Substitutions in a nanobody designed against a bacterial peptidyl-prolyl cis-trans isomerase

Target, a bacterial peptidyl-prolyl cis-trans isomerase: MSTDNVDELQVIDHTQGEGDEAVSGKSIVVHYSGWLYDEVGTDNKGSKFDSSLDRNDPFSFVLGAGMVIKGWDQGFAGMKVGGKRTLIIPADMGYGAAGAGGVIPPNATLVFEVELLEVRG

Starting nanobody, numbered sequentially along the chain: QVKLQESGGGLVQPGGSLRLSCASSVPVSRLRLMGWYRQAPGKQRELVAGILGDGRANYADSVKGRFTISRDDAKNTVFLQMNSLTTEDTAVYYCNAYLSMIRPGDDYWGQGTQVTVSS

Modelled complex:
């Protein structure tokens, strides 16, 4: 059982973008990779559970619309195209007590590396 | 919309084997996570096995070493090989898939296939 109870979203900017800004209500296109949080892992990364980069398949969504996990709706805000971030997402902004398919355990903290590729409409 | 269809259930003696199949209406390469769950009469549904898009698998402790989940992208099918079956494995087995891990509620279920282990 994980006892990691990170209780707030952490946003760590690695690259500042120079293009259009991700604001609530806009459709954005991103690349991401996601890991379970591991306090002792390299860059706090445990098991990788998903990646759009591995598929070469950018992911799009409307920011702030509740169409993705809460940590994403809040974590992408203010990014500019070309930007890169790490998001450390507590369970209540991710998959909560339910987890997902046995791959994401209950109450798991998540680590995402994300890149903003495009802001649409 | 993802449609999942299980097959391969049936009656088998203790110690026997069965192979379940779950056919997907979309390429399995588009599914982020697929899995098998089971529900015995009067019990809650429980995870049996899961497989990620990159082929990594996880198993419930009760089936570890006896069951193997695998995927075949060319056939758009996920399999559950069940060996050394006991009467405790009797249940309806359901295939489950996530089209997206990031979108809440983007998971899909099959109708189920009955597995009965009885002498």
């Amino acid at each position: 059982m994980s006892t990691d109870n990170v209780d707030e979203l952490q946003v760590i900017d690695h690259t500042q973008g120079e293009g259009d800004e991700a604001v609530s209500g806009k459709s954005i296109v991103v690349h991401y990779s996601g890991w379970l949080y591991d306090e002792v892992g390299t860059d706090n990364k445990g098991s990788k559970f998903d990646s759009s980069l591995d598929r070469n398949d950018p992911f799009s969504f409307v920011l702030g619309a509740g169409m993705v996990i809460k940590g994403w709706d809040q974590g992408f805000a203010g990014m500019k195209v070309g930007g890169k971030r790490t998001l450390i997402i507590p369970a209540d902004m991710g998959y909560g007590a339910a987890g997902a398919g046995g791959v994401i355990p209950p109450n798991a903290t998540l680590v995402f590396e994300v890149e903003l590729l495009e802001v649409r409409g | 919309q993802v449609k999942l269809q299980e097959s391969g259930g049936g009656l088998v003696q203790p110690g026997g084997s069965l192979r379940l199949s779950c056919a997907s209406s979309v390429p399995v390469s588009r599914l982020r996570l697929m899995g098998w769950y089971r529900q015995a009469p009067g019990k809650q549904r429980e995870l049996v096995a899961g497989i990620l898009g990159d082929g990594r698998a996880n198993y419930a402790d009760s089936v570890k070493g006896r069951f193997t989940i695998s995927r075949d992208d060319a056939k758009n099918t996920v399999f559950l090989q069940m060996n050394s079956l006991t009467t405790e494995d009797t249940a309806v087995y359901y295939c489950n898939a996530y089209l997206s891990m990031i979108r809440p509620g983007d998971d899909y279920w099959g109708q189920g296939t009955q597995v009965t282990v009885s002498s």

All structures and effects on binding described here were computed predictions, not measurements.

1. After p.Met101Leu/p.Pro104Tyr in CDR3, predicted binding of the target improved. Leu101 kept methionine's backbone hydrogen bond to target Tyr95 and packed against target Asp50 instead of Ile104. Pro104 had touched only target Val68, whereas Tyr104 lay along Gly66, Met67, Val68 and Ile69 and formed a backbone hydrogen bond with Met67. Tyrosine has a broad ring and the backbone NH that proline lacks, which may explain the gain, although the substitutions were not separated here. Both entered the baseline.

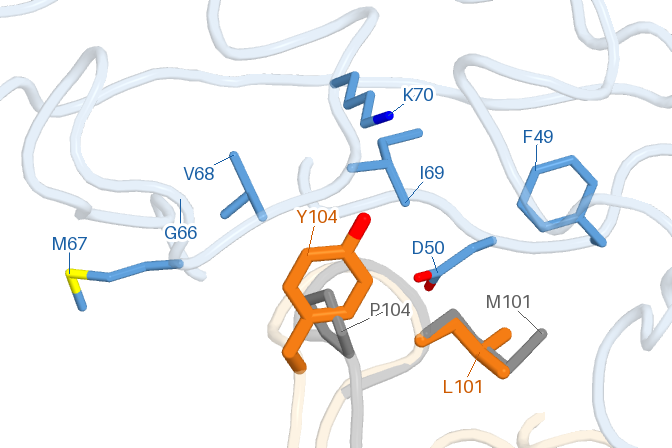
Close-up of p.Met101Leu/p.Pro104Tyr, with old side chains gray, new ones orange and target residues, including Asp50 and Gly66 to Lys70, blue. Dashes in these pictures mark polar contacts in a single prediction; the text goes by what most predictions agree on, which may be fewer bonds.

2. For p.Arg56Thr/p.Arg103Ile, the model expected binding to fall. In CDR2, Arg56 had hydrogen-bonded to the backbone of target Lys48, but threonine made no steady contact. In CDR3, Ile103 still packed against target Phe59 but could not reproduce arginine's hydrogen bond to the Ser60 backbone. Binder Tyr104 also lost its packing against target Gly66 and Met67. Either missing hydrogen bond could have contributed, and the baseline was kept.

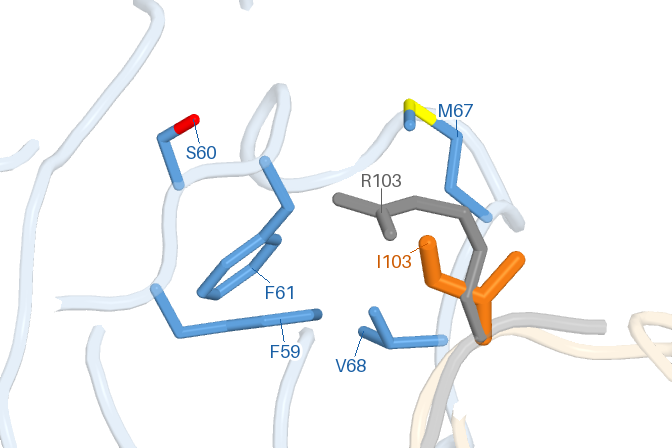
Close-up of p.Arg103Ile with target Phe59, Ser60, Met67 and Val68.

3. With p.Asn58Ala in CDR2, the baseline was outperformed as a predicted binder. Asparagine had only grazed the target loop from Gly101 to Val103, while alanine packed against Gly102 and Val103. Binder Leu33 shifted from target Gly101 to Ala100, and binder Tyr98 lost a hydrogen bond to the Gly101 backbone. A small nonpolar side chain probably let this glycine-rich loop settle closer. Ala58 was carried forward.

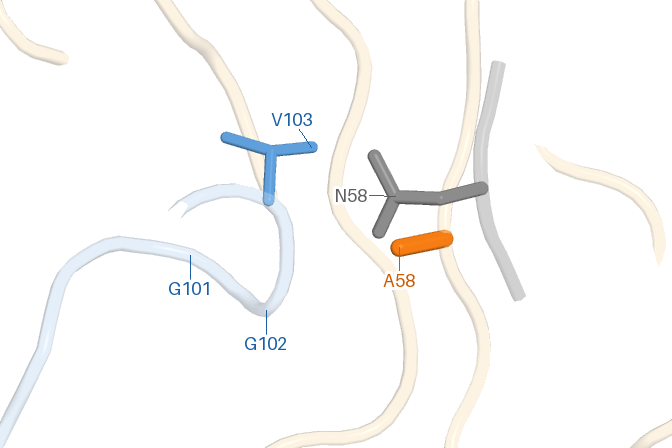
Close-up of p.Asn58Ala with target Gly101, Gly102 and Val103.

4. Calculations indicated that p.Arg32Tyr/p.Ala58Lys/p.Ser100Tyr strongly disfavored complex formation. In CDR1, Arg32 had rested against the like-charged target Arg55; its replacement hydrogen-bonded to the target's Phe49 backbone and packed against Asp50. In CDR3, Ser100 had only brushed target Phe59, whereas Tyr100 packed against it and hydrogen-bonded to Asp57. Lys58, however, barely reached target Gly102, and binder Leu33, Leu47 and Leu52 lost packing against target Ala100, Gly101 and Val103, respectively, though Leu33 and Tyr98 gained packing against Gly101. A poorer fit to that loop may have outweighed the new contacts, but no single substitution could be blamed. The baseline stood.

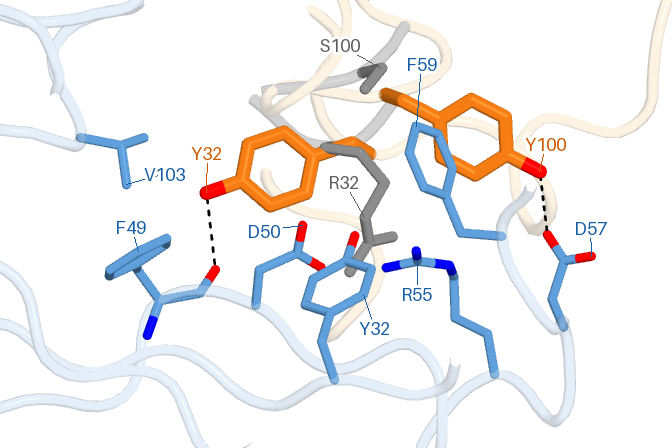
Close-up of p.Arg32Tyr/p.Ser100Tyr with target Phe49, Asp50, Arg55, Asp57 and Phe59.

5. The p.Ile102Leu variant was predicted to bind about as strongly as the baseline. Both isomers at this CDR3 position sat in an aromatic pocket formed by target Tyr32, Phe59, Trp72 and Phe112, with a backbone hydrogen bond to Ile69. Leucine merely exchanged packing against target Val68 for packing against Ile69. The pocket appeared to tolerate either branching pattern, and the baseline retained isoleucine.

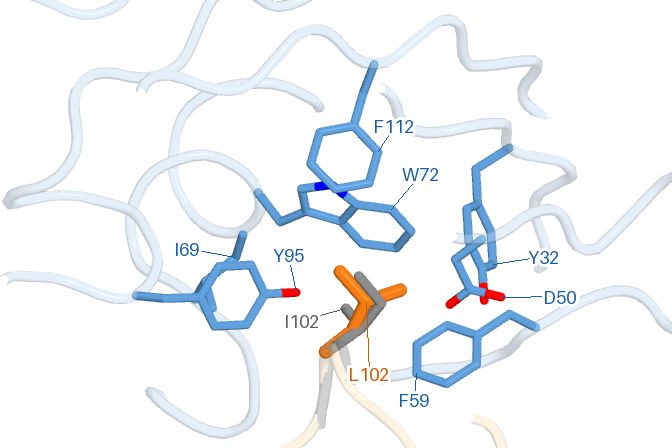
Close-up of p.Ile102Leu with target Tyr32, Phe59, Ile69, Trp72 and Phe112.

6. The prediction for p.Ile102Leu/p.Tyr104Pro was a much weaker binder. Leu102 held the aromatic pocket and the backbone bond to target Ile69, though it packed against neither Val68 nor Ile69. Pro104 touched only target Val68, losing tyrosine's wider packing and the backbone bond to Met67. Since leucine alone had been neutral in step 5, proline was the likely cause, in keeping with its missing NH and smaller surface. The baseline was unchanged.

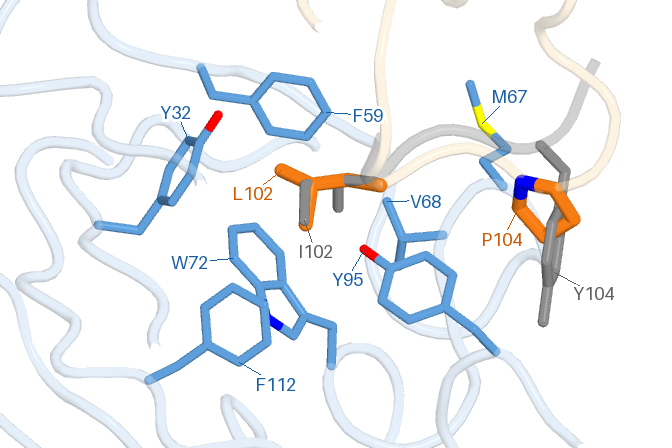
Close-up of p.Ile102Leu/p.Tyr104Pro with target Phe59, Met67, Val68 and Trp72.

7. Modelled binding after p.Asp54Asn/p.Tyr98Arg/p.Ile102Leu improved. In CDR2, Asp54 had made no steady contact, but Asn54 hydrogen-bonded to the backbone of target Lys48, while binder Arg56 lost its own bond there. An amide can donate a hydrogen bond, which a charged carboxylate cannot. In CDR3, Arg98 only skimmed target Ala100, against which tyrosine had packed, and binder Tyr37 lost a bond to the target Gly101 backbone. Leu102 sat as in step 5. Its earlier neutrality pointed toward position 54 or 98, but neither was tested alone. All three substitutions joined the baseline.

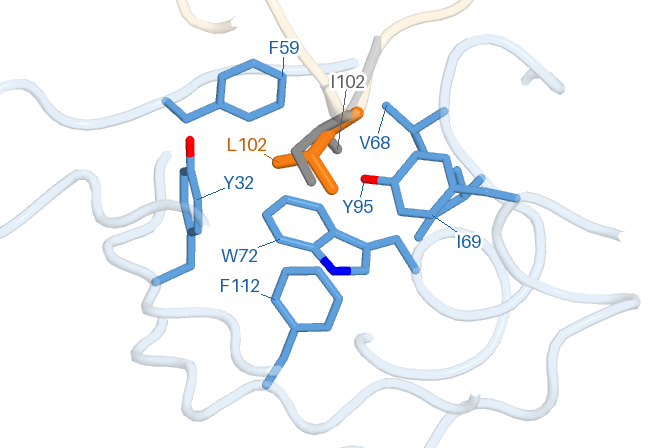
Close-up of p.Ile102Leu with target Tyr32, Phe59, Val68, Ile69, Trp72 and Phe112.

8. For p.Arg56Asp/p.Leu102Val, binding was expected to hold. Arg56 by now had only faint contact with target Ser47, Lys48 and Val103, and aspartate was similarly peripheral, which may be why the charge reversal was tolerated. The shorter Val102 lost packing against target Tyr32 and Ile69 but kept Phe59, Trp72, Phe112 and the backbone bond to Ile69. That was apparently sufficient, but the pair was not adopted.

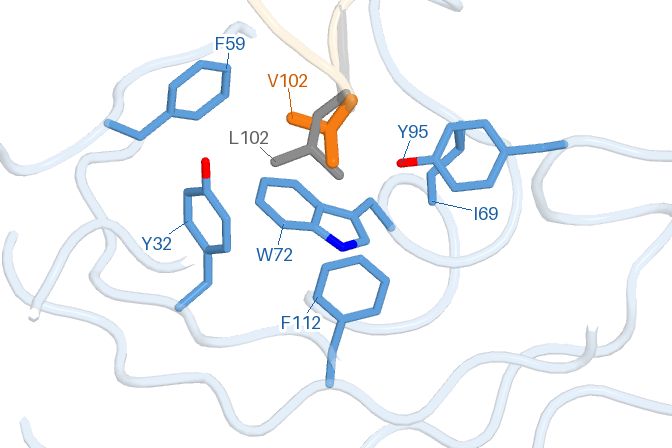
Close-up of p.Leu102Val with target Tyr32, Phe59, Ile69, Trp72 and Phe112.

9. Against p.Arg103Asn, the baseline remained the better predicted binder. Asparagine still packed against target Phe59 but, like isoleucine in step 2, made no hydrogen bond to the Ser60 backbone. This lone substitution suggested that polarity was not enough, and that arginine's long reach to the target strand mattered. Arg103 was retained.

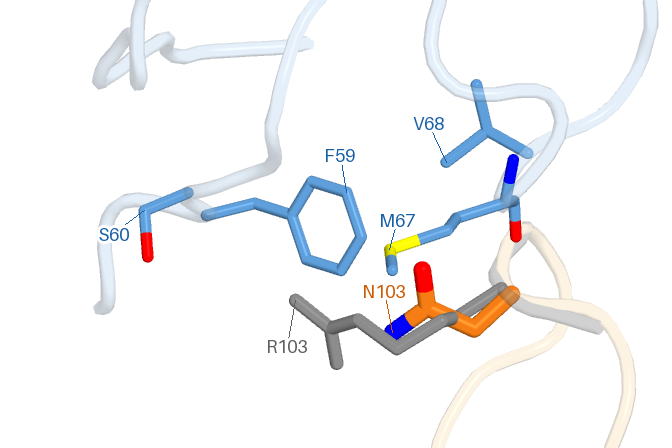
Close-up of p.Arg103Asn with target Phe59, Ser60, Met67 and Val68.

10. Calculations indicated that p.Ala57Ile in CDR2 was roughly neutral toward complex formation. Alanine and isoleucine each made only glancing contact with target Val103. The added hydrophobic bulk apparently found little to pack against, so the baseline kept alanine.

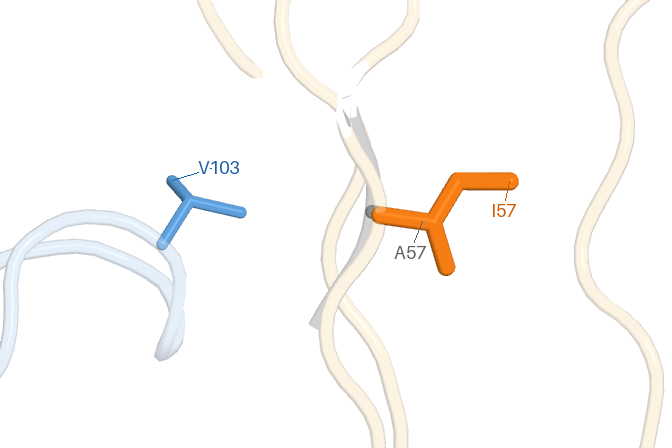
Close-up of p.Ala57Ile with target Val103.

11. The p.Ser29Thr variant bound, in the model, about as well as the baseline. Neither serine nor threonine at this CDR1 position touched the target steadily, so an extra methyl group presumably had little to affect. The substitution was not carried forward.

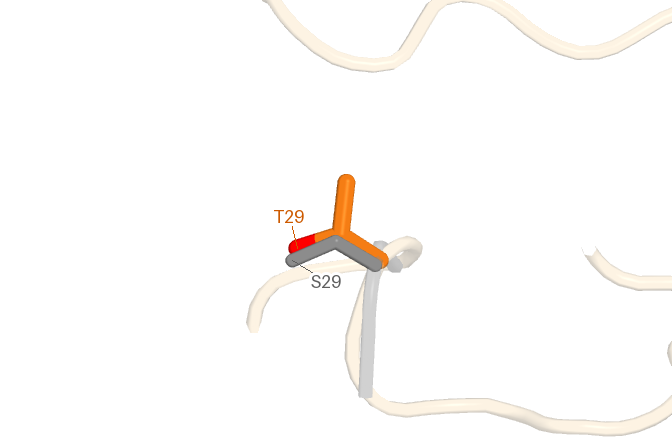
Close-up of p.Ser29Thr, with no target residue near enough to be drawn.

12. For p.Arg32Gln/p.Arg103Ile, the prediction was a weaker binder. Gln32 removed the like-charge pairing with target Arg55 but also gave up the packing there, only brushing target Tyr32, Asp50 and Arg55. Ile103 again kept target Phe59 and lost the Ser60 hydrogen bond. The decline agreed with step 9, while glutamine's own effect remained unresolved. The baseline stayed.

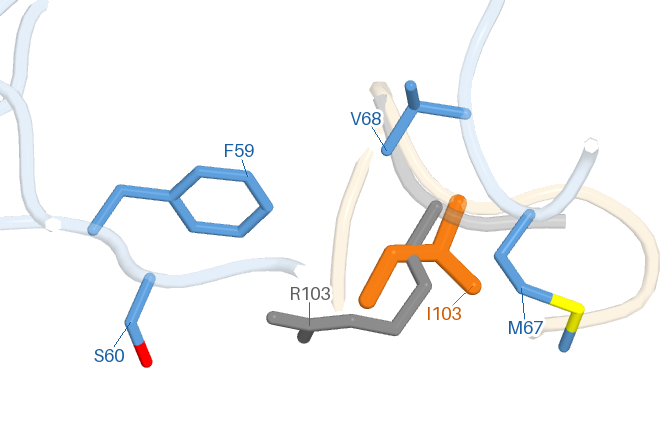
Close-up of p.Arg103Ile with target Phe59, Ser60, Met67 and Val68.

13. After p.Ser29Asn/p.Arg32Asp/p.Tyr104Phe, computed binding deteriorated. Asn29, like serine, had no steady contact. Asp32 lost the packing against target Arg55 and put a negative charge near Asp50, trading one like-charge neighbor for another. Phe104 preserved the backbone bond to target Met67 and the packing from Met67 to Ile69, but no longer packed against Gly66. The changes at position 32 or 104 could each have been responsible, and none of the three substitutions was kept.

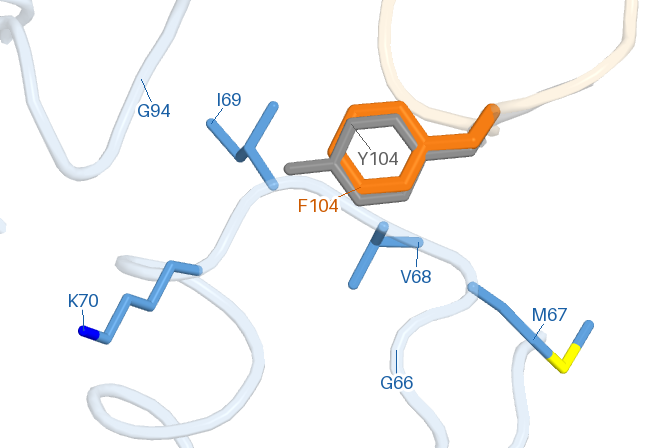
Close-up of p.Tyr104Phe with target Gly66, Met67, Val68 and Ile69.

14. For p.Arg32Ser/p.Leu102Lys/p.Tyr104Thr, the model expected binding to fall steeply. Ser32 left target Arg55 and scarcely touched Asp50. Lys102 kept the backbone bond to target Ile69 and gained a hydrogen bond to target Tyr32 and a salt bridge with Asp50, but it lost packing against Ile69 and Phe112 and brought its charge near Arg55. Thr104 kept the Met67 backbone bond and added one to the Gly66 backbone, yet packed only against Val68. Binder Leu101 also lost its packing against target Asp50. The new polar bonds probably could not repay the lost packing and the cost of placing a charge in an aromatic pocket. The baseline was retained.

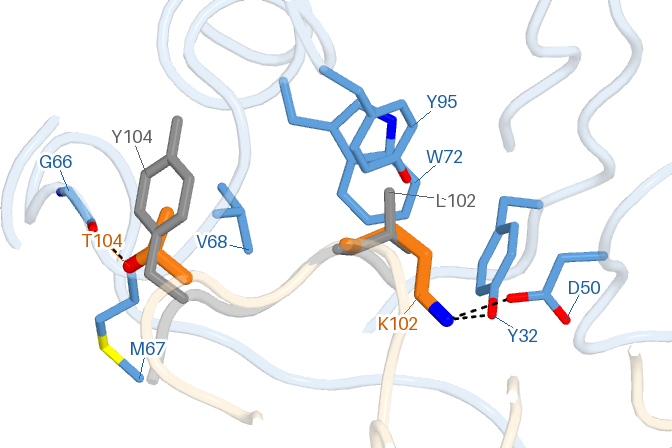
Close-up of p.Leu102Lys/p.Tyr104Thr with target Tyr32, Asp50, Gly66, Met67, Val68 and Trp72.

15. With p.Arg32Asn/p.Leu52Tyr/p.Leu102Met, the baseline was by far the better predicted binder. The variant could not be placed reliably on the target, so contacts could not explain the result. In the baseline, Arg32 had rested against target Arg55, Leu52 of CDR2 against Phe49 and Val103, and Leu102 in the aromatic pocket. A bulky tyrosine might have crowded the site at position 52, but this remained conjecture. The substitutions were discarded.

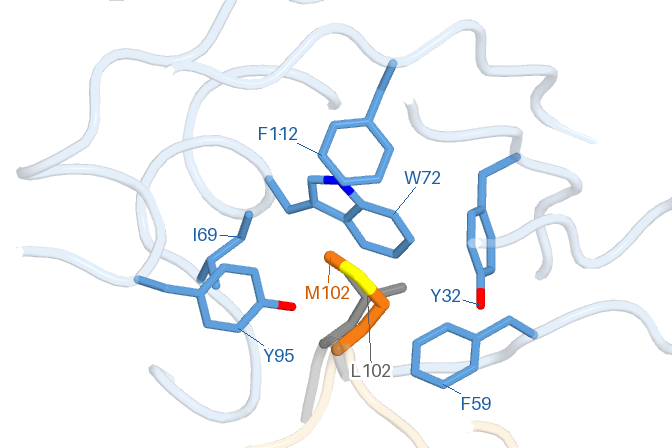
Close-up of p.Leu102Met with target Tyr32, Phe59, Ile69, Trp72 and Phe112.

16. Calculations indicated that p.Arg103Gly strongly disfavored complex formation. Glycine lost both the packing against target Phe59 and the Ser60 hydrogen bond, and only grazed Met67 and Val68. Binder Asn54 also lost its bond to target Lys48, Leu102 its packing against Ile69, and Tyr104 its packing against Gly66. The loss exceeded that with asparagine, suggesting that the side chain both gripped Phe59 and steadied the loop. Arg103 stayed in the baseline.

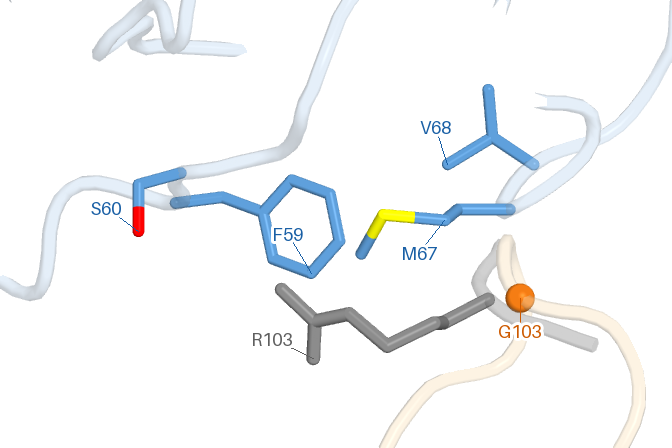
Close-up of p.Arg103Gly with target Phe59, Ser60, Met67 and Val68.

The best design was the baseline from step 7, carrying p.Asp54Asn/p.Asn58Ala/p.Tyr98Arg/p.Met101Leu/p.Ile102Leu/p.Pro104Tyr. It had a confidently modelled interface and was predicted to bind far better than the starting nanobody.

Final sequence: QVKLQESGGGLVQPGGSLRLSCASSVPVSRLRLMGWYRQAPGKQRELVAGILGNGRAAYADSVKGRFTISRDDAKNTVFLQMNSLTTEDTAVYYCNARLSLLRYGDDYWGQGTQVTVSS

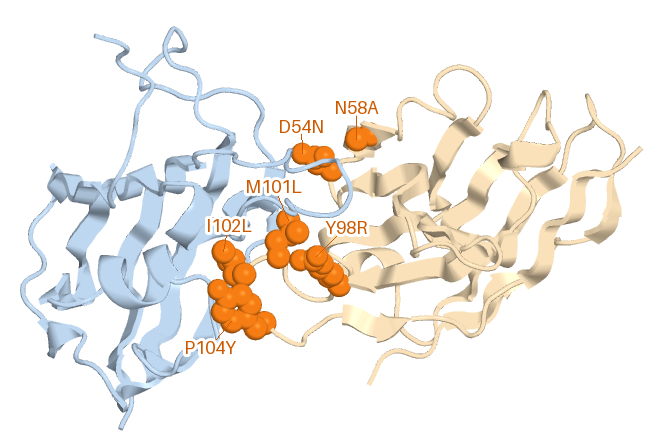
The whole final complex, with the target pale blue, the binder pale orange and side chains that differ from the start as orange spheres.

For this target, the predictions favored an interface carried by binder positions 101 to 104. Leu101 lay against target Phe49 and Asp50, its backbone bonded to Tyr95. Position 102 suited a branched aliphatic residue in the aromatic pocket, with leucine, isoleucine and valine performing comparably. Position 103 called for arginine, which packed against target Phe59 and reached the Ser60 backbone. Position 104 was best served by tyrosine, which covered target Gly66 to Ile69 and bonded to the Met67 backbone.

Around this core, the predictions favored a small alanine at 58, which joined binder Leu33, Leu47 and Leu52 against the target loop from Ala100 to Val103. Asn54 offered a hydrogen bond to the target Lys48 backbone, though its benefit was not isolated. Positions 29 and 57 tolerated the lone substitutions tried, without gain.

The clearest things to avoid were replacing Arg103 and placing proline at 104. Lysine at 58 or 102, tyrosine at 52 and every replacement of Arg32 appeared only in combinations predicted to bind less well, so these warranted caution without individual blame. Extra hydrogen bonds or a salt bridge did not rescue variants that gave up close packing.